A glutamine sits on a helix of the target, a polar side chain in a site that also holds phenylalanines, methionines and acidic residues. The target is a DUF6894 domain-containing protein from Methylobacterium, possibly just one domain of it, and the binder is a nanobody. Every structure and outcome here is computed by a model, and none has been tested in the laboratory.

Target sequence: MPRFFGHMHTPAGIEVDRTGLEFPSFEAAYLAICQCIMEIMSEADVRKILPERCWFEITDAAGRCLMKVPFAEAVEQALRALRDAARR

Starting nanobody: QVQLQESGGGLVQPGGSLRLSCAASGSTSSISFMGWYRQVPGKERELVATILNSGLPIFADSARGRFTISRGNAKNTVYLQMNNLKPEDTAVYYCWSLGYRGGFYGTWGQGTQVTVSS

Computed backbone of the complex, before any changes:
């Protein structure tokens, strides 16, 4: 399984992921990042986060940027997934 | 470091039910969510369900309506209740855990075989 890294960009700086984690595909890593964002945003008393100013950068093991995932877009995708769970 | 222990797999007839369990041990304080993937031989692992720290479940379409995911009371334990099982549900089911603290923090379990015989 390929290894991916998730670097979190905030106005305070970058939380660099030096460990990474193996995922079966890039799509699985992207989904995991979206779920991480939802958990971070759900803990409002931990941080006063402005989603428009934060994003994850997903890289491969060579450090190449594969995607930037803004917090606001991940929240929208999570809301869409909840509507889908309510449907068939 | 986190270790995952799966249990509950086995052989079941079509229409039957199984309950998978996954217990996380070790340095579990940074885990934010846990869930299940499955792998049919010759295919990539695919999402089945996850449960967020809030208790919010997310299901793949193939699992919705038939499977339930829940957390244990006081522990980093997750359960997958699988009802109305079909032969296409035959796979190795992998528990996984994930959190984010200065990077990805998590792991994959060893897998448990679920076989639905026709």

Numbering runs sequentially along each chain, with no antibody scheme. The glutamine is the target's Gln35. At the start, the binder's CDR1 and CDR2 loops lie along that helix, while CDR3 reaches toward neighbouring strands and loops. Each design is compared with the current lead, and its swaps carry forward only if it takes over.

## Serine 54

What does S54Y do in CDR2? It is predicted to be harmful. The serine only grazes the target's Glu39, whereas tyrosine rests against it, but the binder's Phe104 loses touch with target Phe4. A ring beside an acid may be poor compensation for that loss.

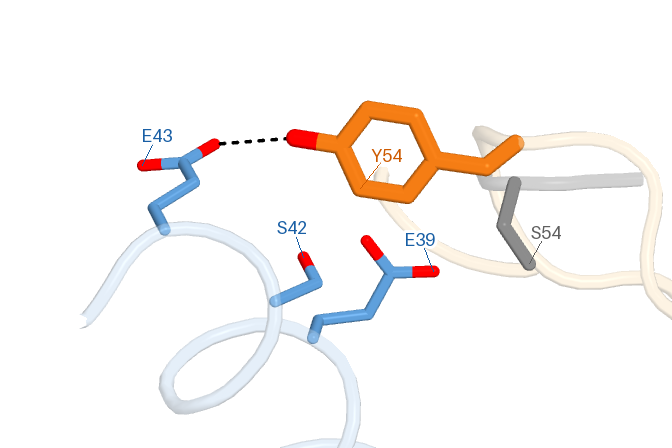
S54Y near target Glu39, Ser42 and Glu43, with the old side chain gray, the new one orange and target residues blue. Throughout, dashed lines are the polar contacts of just the one model drawn; the discussion ignores those that don't recur across predictions.

## Phenylalanine 33

And if F33A removes a ring from CDR1? This design is predicted to bind better and becomes the current lead. Phenylalanine lies against target Gln35 and Cys36; alanine hardly reaches Gln35, but the binder's Tyr100 now meets Cys36. Perhaps the ring crowds the helix, and removing it lets CDR3 settle.

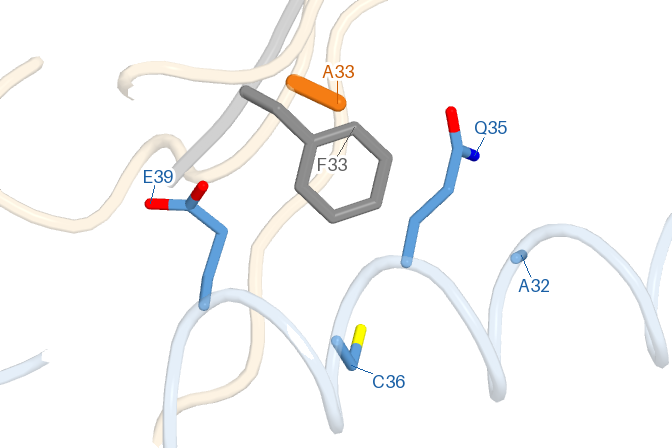
F33A beside target Ala32, Gln35, Cys36 and Glu39.

## Glycine 103

How does CDR3 respond to G103K? The swap is predicted to be very harmful. Glycine brushes target Asp17, yet lysine forms no lasting contact, despite its opposite charge. The binder's Tyr100 trades its hydrogen bonds to the backbone of target Gly6 and Glu15 for one to the Glu15 side chain. A side chain at 103 may reshape the loop.

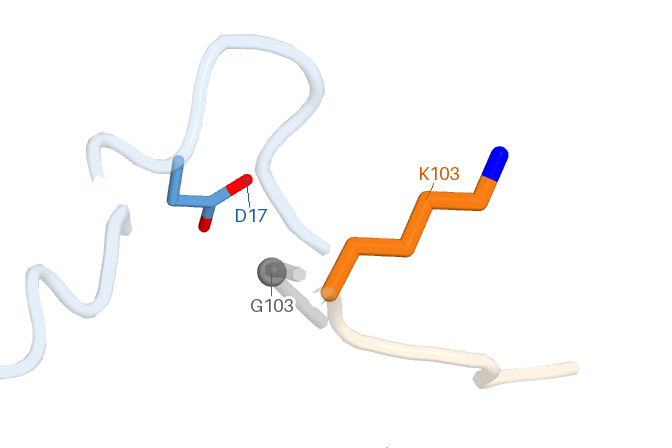
G103K next to target Asp17.

## Positions 32, 99 and 106

What about S32H, G99V and G106T together? The design is predicted to bind far worse. The original residues lie by target Glu39, Cys36 and Leu21, respectively, and the variant has no reliable placement. Replacing two glycines with branched residues could strain CDR3, but no single swap can be blamed.

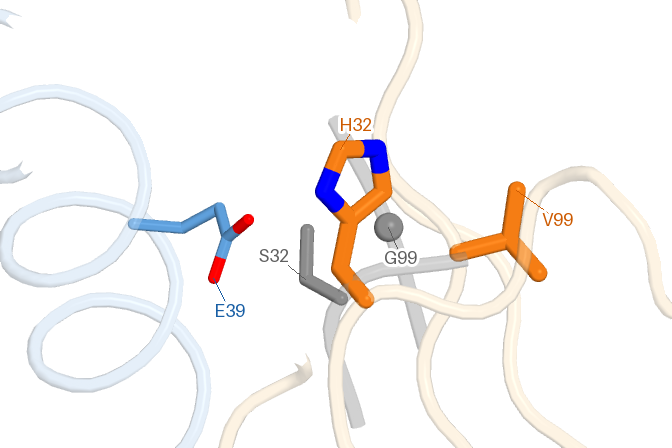
S32H and G99V, with target Glu39.

## Tyrosine 100

Where does Y100L take us? It is predicted to bind much worse. The CDR3 tyrosine hydrogen-bonds to the backbone of target Gly6, Met8 and Glu15, and presses on Gly6, Met8, Cys36 and Phe56. Leucine finds greasy contacts with Cys36, Ile40 and Phe56 but makes none of those bonds. Hydrophobic bulk alone seems insufficient, even with a new salt bridge from binder Asp61 to target Arg88.

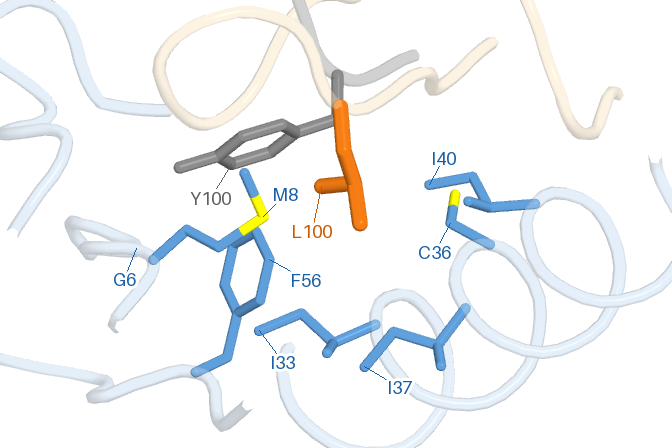
Y100L among target Gly6, Met8, Cys36, Ile40 and Phe56.

## Tyrosine 100 again

What happens with Y100E? This swap is predicted to be severely harmful, and the binder's position becomes uncertain. Glutamate is polar, but it lacks the ring, cannot donate a hydrogen bond when charged, and would approach the target's acidic Glu15. The site probably wants both ring and hydroxyl.

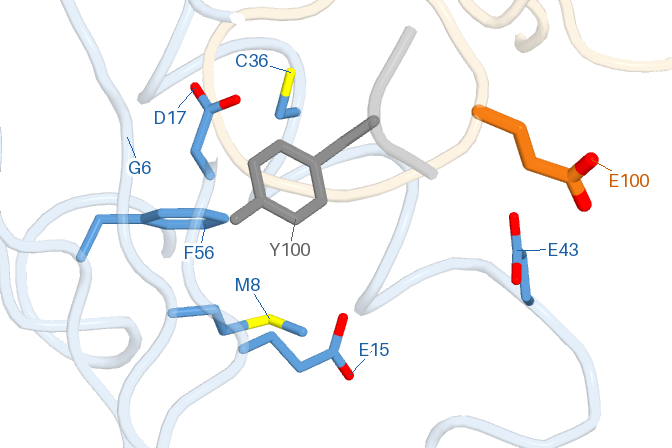
Y100E laid onto the earlier design's pose, near target Gly6, Met8, Glu15 and Phe56.

## Glycine 106

How does G106D fare in CDR3? It is predicted to bind worse. Glycine skims target Leu21, while aspartate holds no consistent contact and the binder docks differently. A charge may sit badly near that leucine, or the loop may need glycine's flexibility.

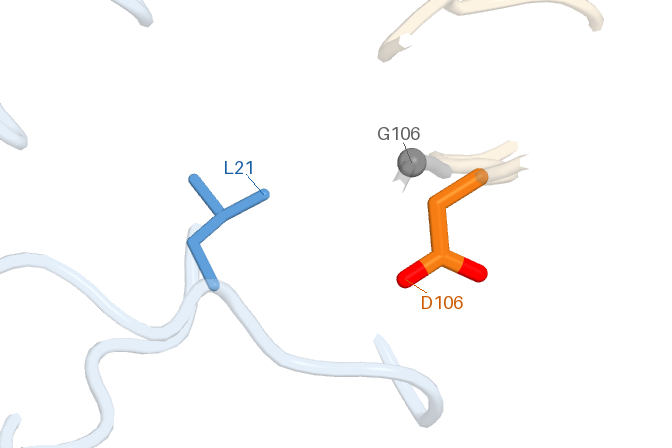
G106D beside target Leu21.

## Positions 32, 50 and 103

What comes of combining S32K, T50N and G103F? The set is predicted to be harmful. Lysine keeps serine's contact with target Glu39, adding Cys36 and a salt bridge to Glu43. Asparagine preserves threonine's hydrogen bond to target Gln35, and phenylalanine leans on Asp17. Yet the binder's Tyr100 loses the same two backbone bonds as with G103K, which suggests position 103 without isolating it.

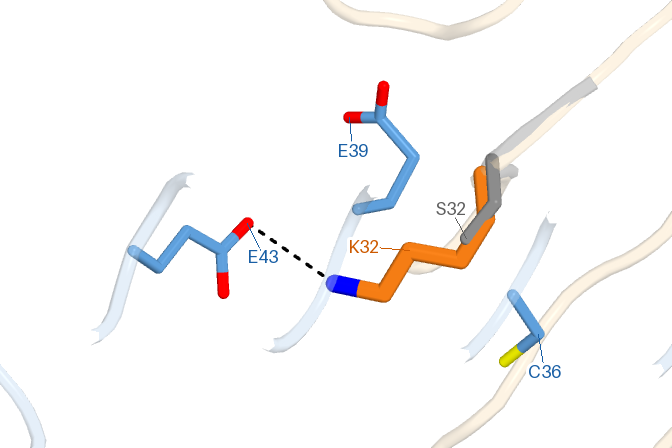
S32K with target Cys36, Glu39 and Glu43.

## Serine 97

What should we expect from S97L in CDR3? It is predicted to be helpful, and the current lead now carries it alongside F33A. Neither serine nor leucine makes a steady contact with the target, so the contacts do not explain the gain. Leucine might support the binder's own fold.

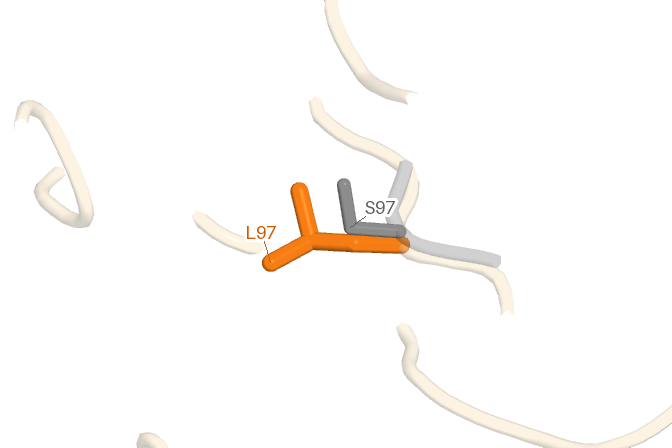
S97L, with no target residue close enough to be drawn.

## Positions 31, 52 and 58

How do I31V, L52K and I58L work out together? Binding is predicted to be far worse. Valine, like isoleucine, merely grazes target Glu39, and the new Leu58 sits more firmly on target Leu31. Lysine, however, gives up Leu52's hold on target Gln35 and most of it on Met38, while the binder's Tyr100 loses its bond to target Met8. Charge on a hydrophobic patch is a plausible cause, though unproven.

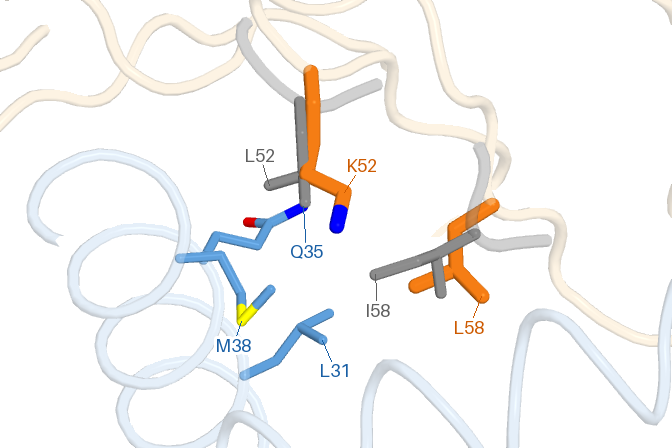
L52K and I58L near target Leu31, Gln35 and Met38.

## Positions 52, 103 and 104

What follows from L52V, G103F and F104L? This design is predicted to bind much worse. The binder's Phe104 normally fills a pocket lined by target Phe4, Phe5, Gly6, Gly20, Leu21, Phe23 and Ile33, with a backbone hydrogen bond to Asp17. Now Phe103 takes that pocket, Leu104 loses contact and the binder shifts. Valine lets go of target Met38, and the binder's Tyr100 leaves Gly6. Filling the pocket from the neighbouring position apparently does not make up for these changes.

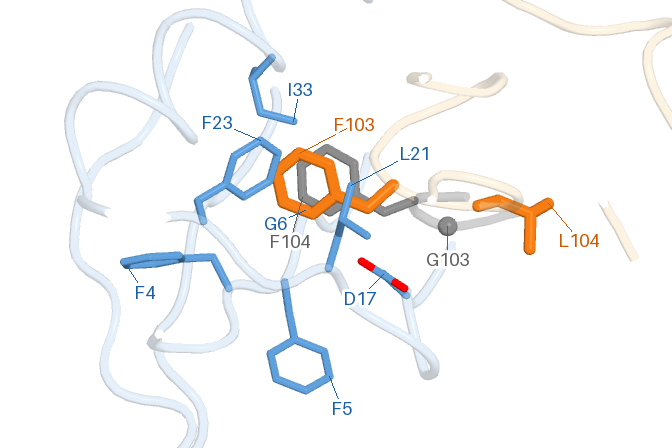
F104L and G103F among target Phe4, Phe5, Asp17, Leu21, Phe23 and Ile33.

## Serine 32

What does S32F do alone in CDR1? The swap is predicted to be harmful. Serine touches only target Glu39, while the ring also covers Gln35 and Cys36. But three binder residues lose contacts: Trp96 with Gln35, Leu98 with Cys36, and Tyr100 with the Met8 backbone. In this setting, the ring seems to displace its neighbours.

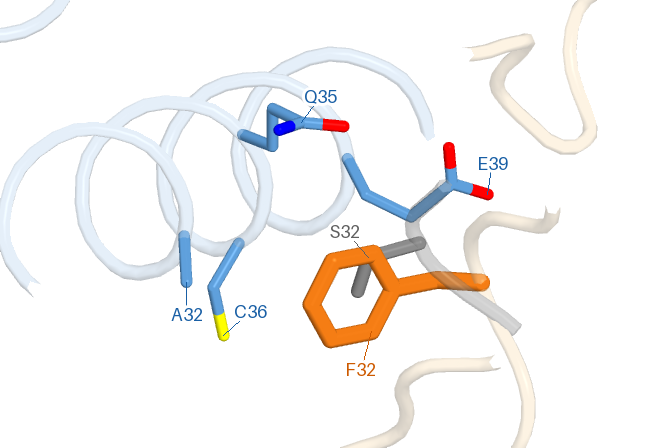
S32F against target Ala32, Gln35, Cys36 and Glu39.

## Threonine 50

And T50I in CDR2? It is predicted to be strongly harmful, leaving no dependable binding position. Threonine hydrogen-bonds to target Gln35. Isoleucine is similarly branched but has no hydroxyl, so it would likely leave that amide without its partner.

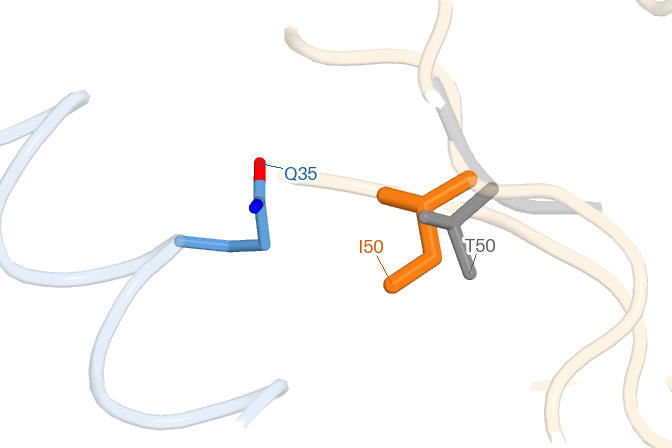
T50I facing target Gln35.

## Phenylalanine 104

How does the binder take F104Q? It is predicted to bind far worse, and the model cannot place it with confidence. Phenylalanine's pocket, around target Phe5, Leu21, Phe23 and Ile33, is largely hydrophobic and probably offers a polar amide little in return for shedding water.

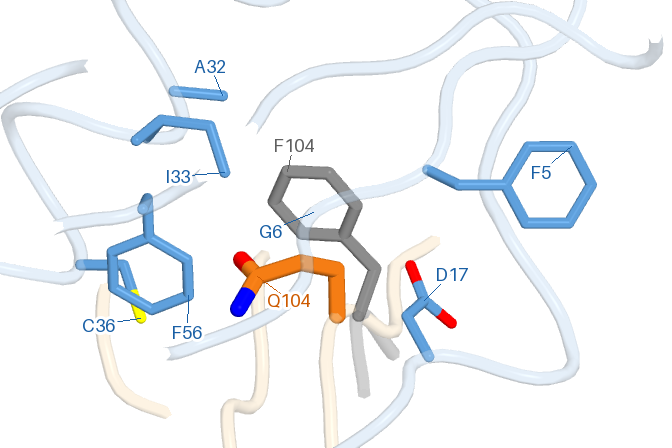
F104Q near target Phe5, Gly6, Asp17 and Ile33.

## Phenylalanine 104 again

What about F104W? This swap is predicted to be very harmful. Tryptophan keeps most of the pocket contacts and adds target Ala29, but loses Gly20 and Asp17, including the backbone hydrogen bond. The pocket appears to select for size as well as hydrophobicity.

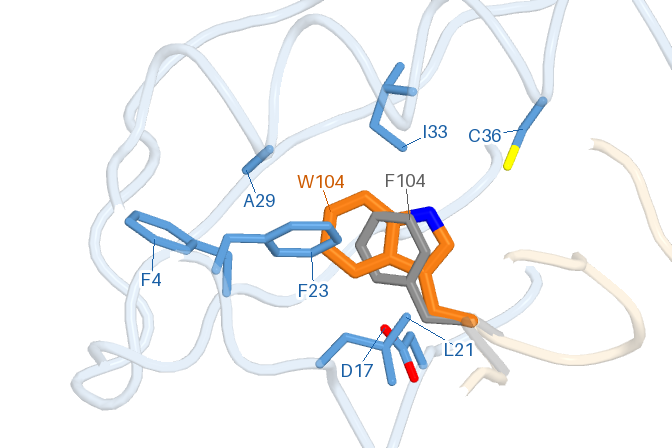
F104W among target Phe4, Asp17, Leu21, Phe23, Ala29 and Ile33.

## Threonine 50 again

What is the effect of T50A? The design is predicted to bind much worse. Alanine cannot hydrogen-bond to target Gln35, and distant contacts with target Met1, Phe4 and Met8 slip too. Since both a larger and a smaller nonpolar residue fare badly, the missing hydroxyl is the likely cause.

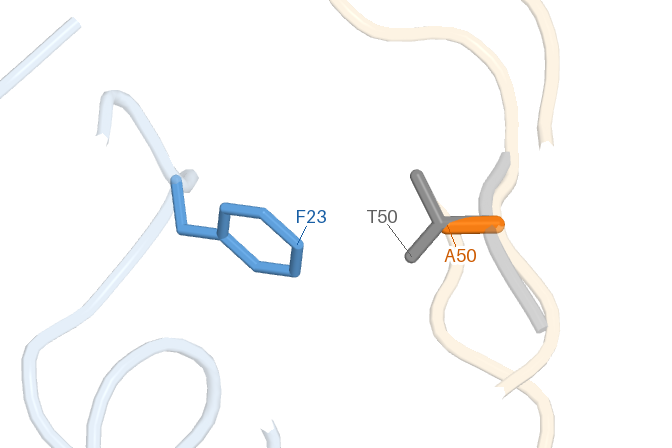
T50A, with the old binder laid onto the new pose and target Phe23 drawn.

## Positions 32, 58 and 96

What happens when S32F joins I58A and W96I? The combination is predicted to be helpful and becomes the current lead. Phenylalanine extends serine's contact with target Glu39 to Ala32, Gln35 and Cys36. The binder's Ala58 meets target Leu82, where isoleucine only brushed Leu31 and Gln35. Position 96 leaves Gln35 and just reaches target Phe23, which the binder's Leu98 now also contacts. Since S32F alone is predicted to hurt, the smaller residues may make room for the ring, though neither is tested separately.

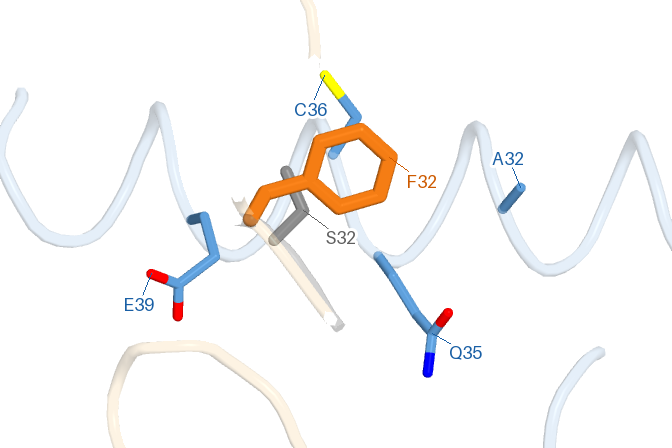
S32F along target Ala32, Gln35, Cys36 and Glu39.

## What the target wants

The best design overall carries S32F, F33A, I58A, W96I and S97L. It is predicted to bind far better than the starting nanobody, with a confidently modelled interface.

Final nanobody: QVQLQESGGGLVQPGGSLRLSCAASGSTSSIFAMGWYRQVPGKERELVATILNSGLPAFADSARGRFTISRGNAKNTVYLQMNNLKPEDTAVYYCILLGYRGGFYGTWGQGTQVTVSS

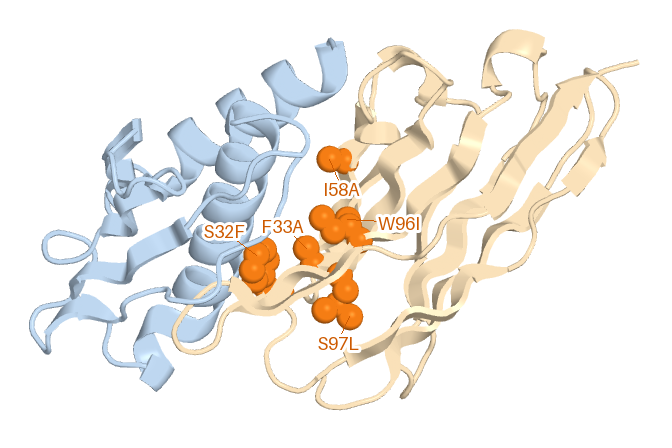
The final complex, with the target pale blue, the binder pale orange and side chains that differ from the start as orange spheres.

The predictions favor three binder anchors: phenylalanine at 104 for the hydrophobic pocket, tyrosine at 100 for the backbone of target Gly6, Met8 and Glu15, and threonine at 50 to hydrogen-bond with target Gln35. Around them, the binder's Leu52 covers target Met38, Leu98 meets target Phe23 and Ala32, and framework Arg45 and Trp108 rest on target Met1 and Pro24.

They also favor alanine at binder position 33 and leucine at 97, with a ring at 32 only alongside smaller residues at 58 and 96. They argue against replacing the glycines at 103 and 106, adding a ring at 54, removing the polar group at 50, or changing the size or polarity of the two aromatic anchors. Against this target, extra contacts seem to count for little when they disturb those anchors.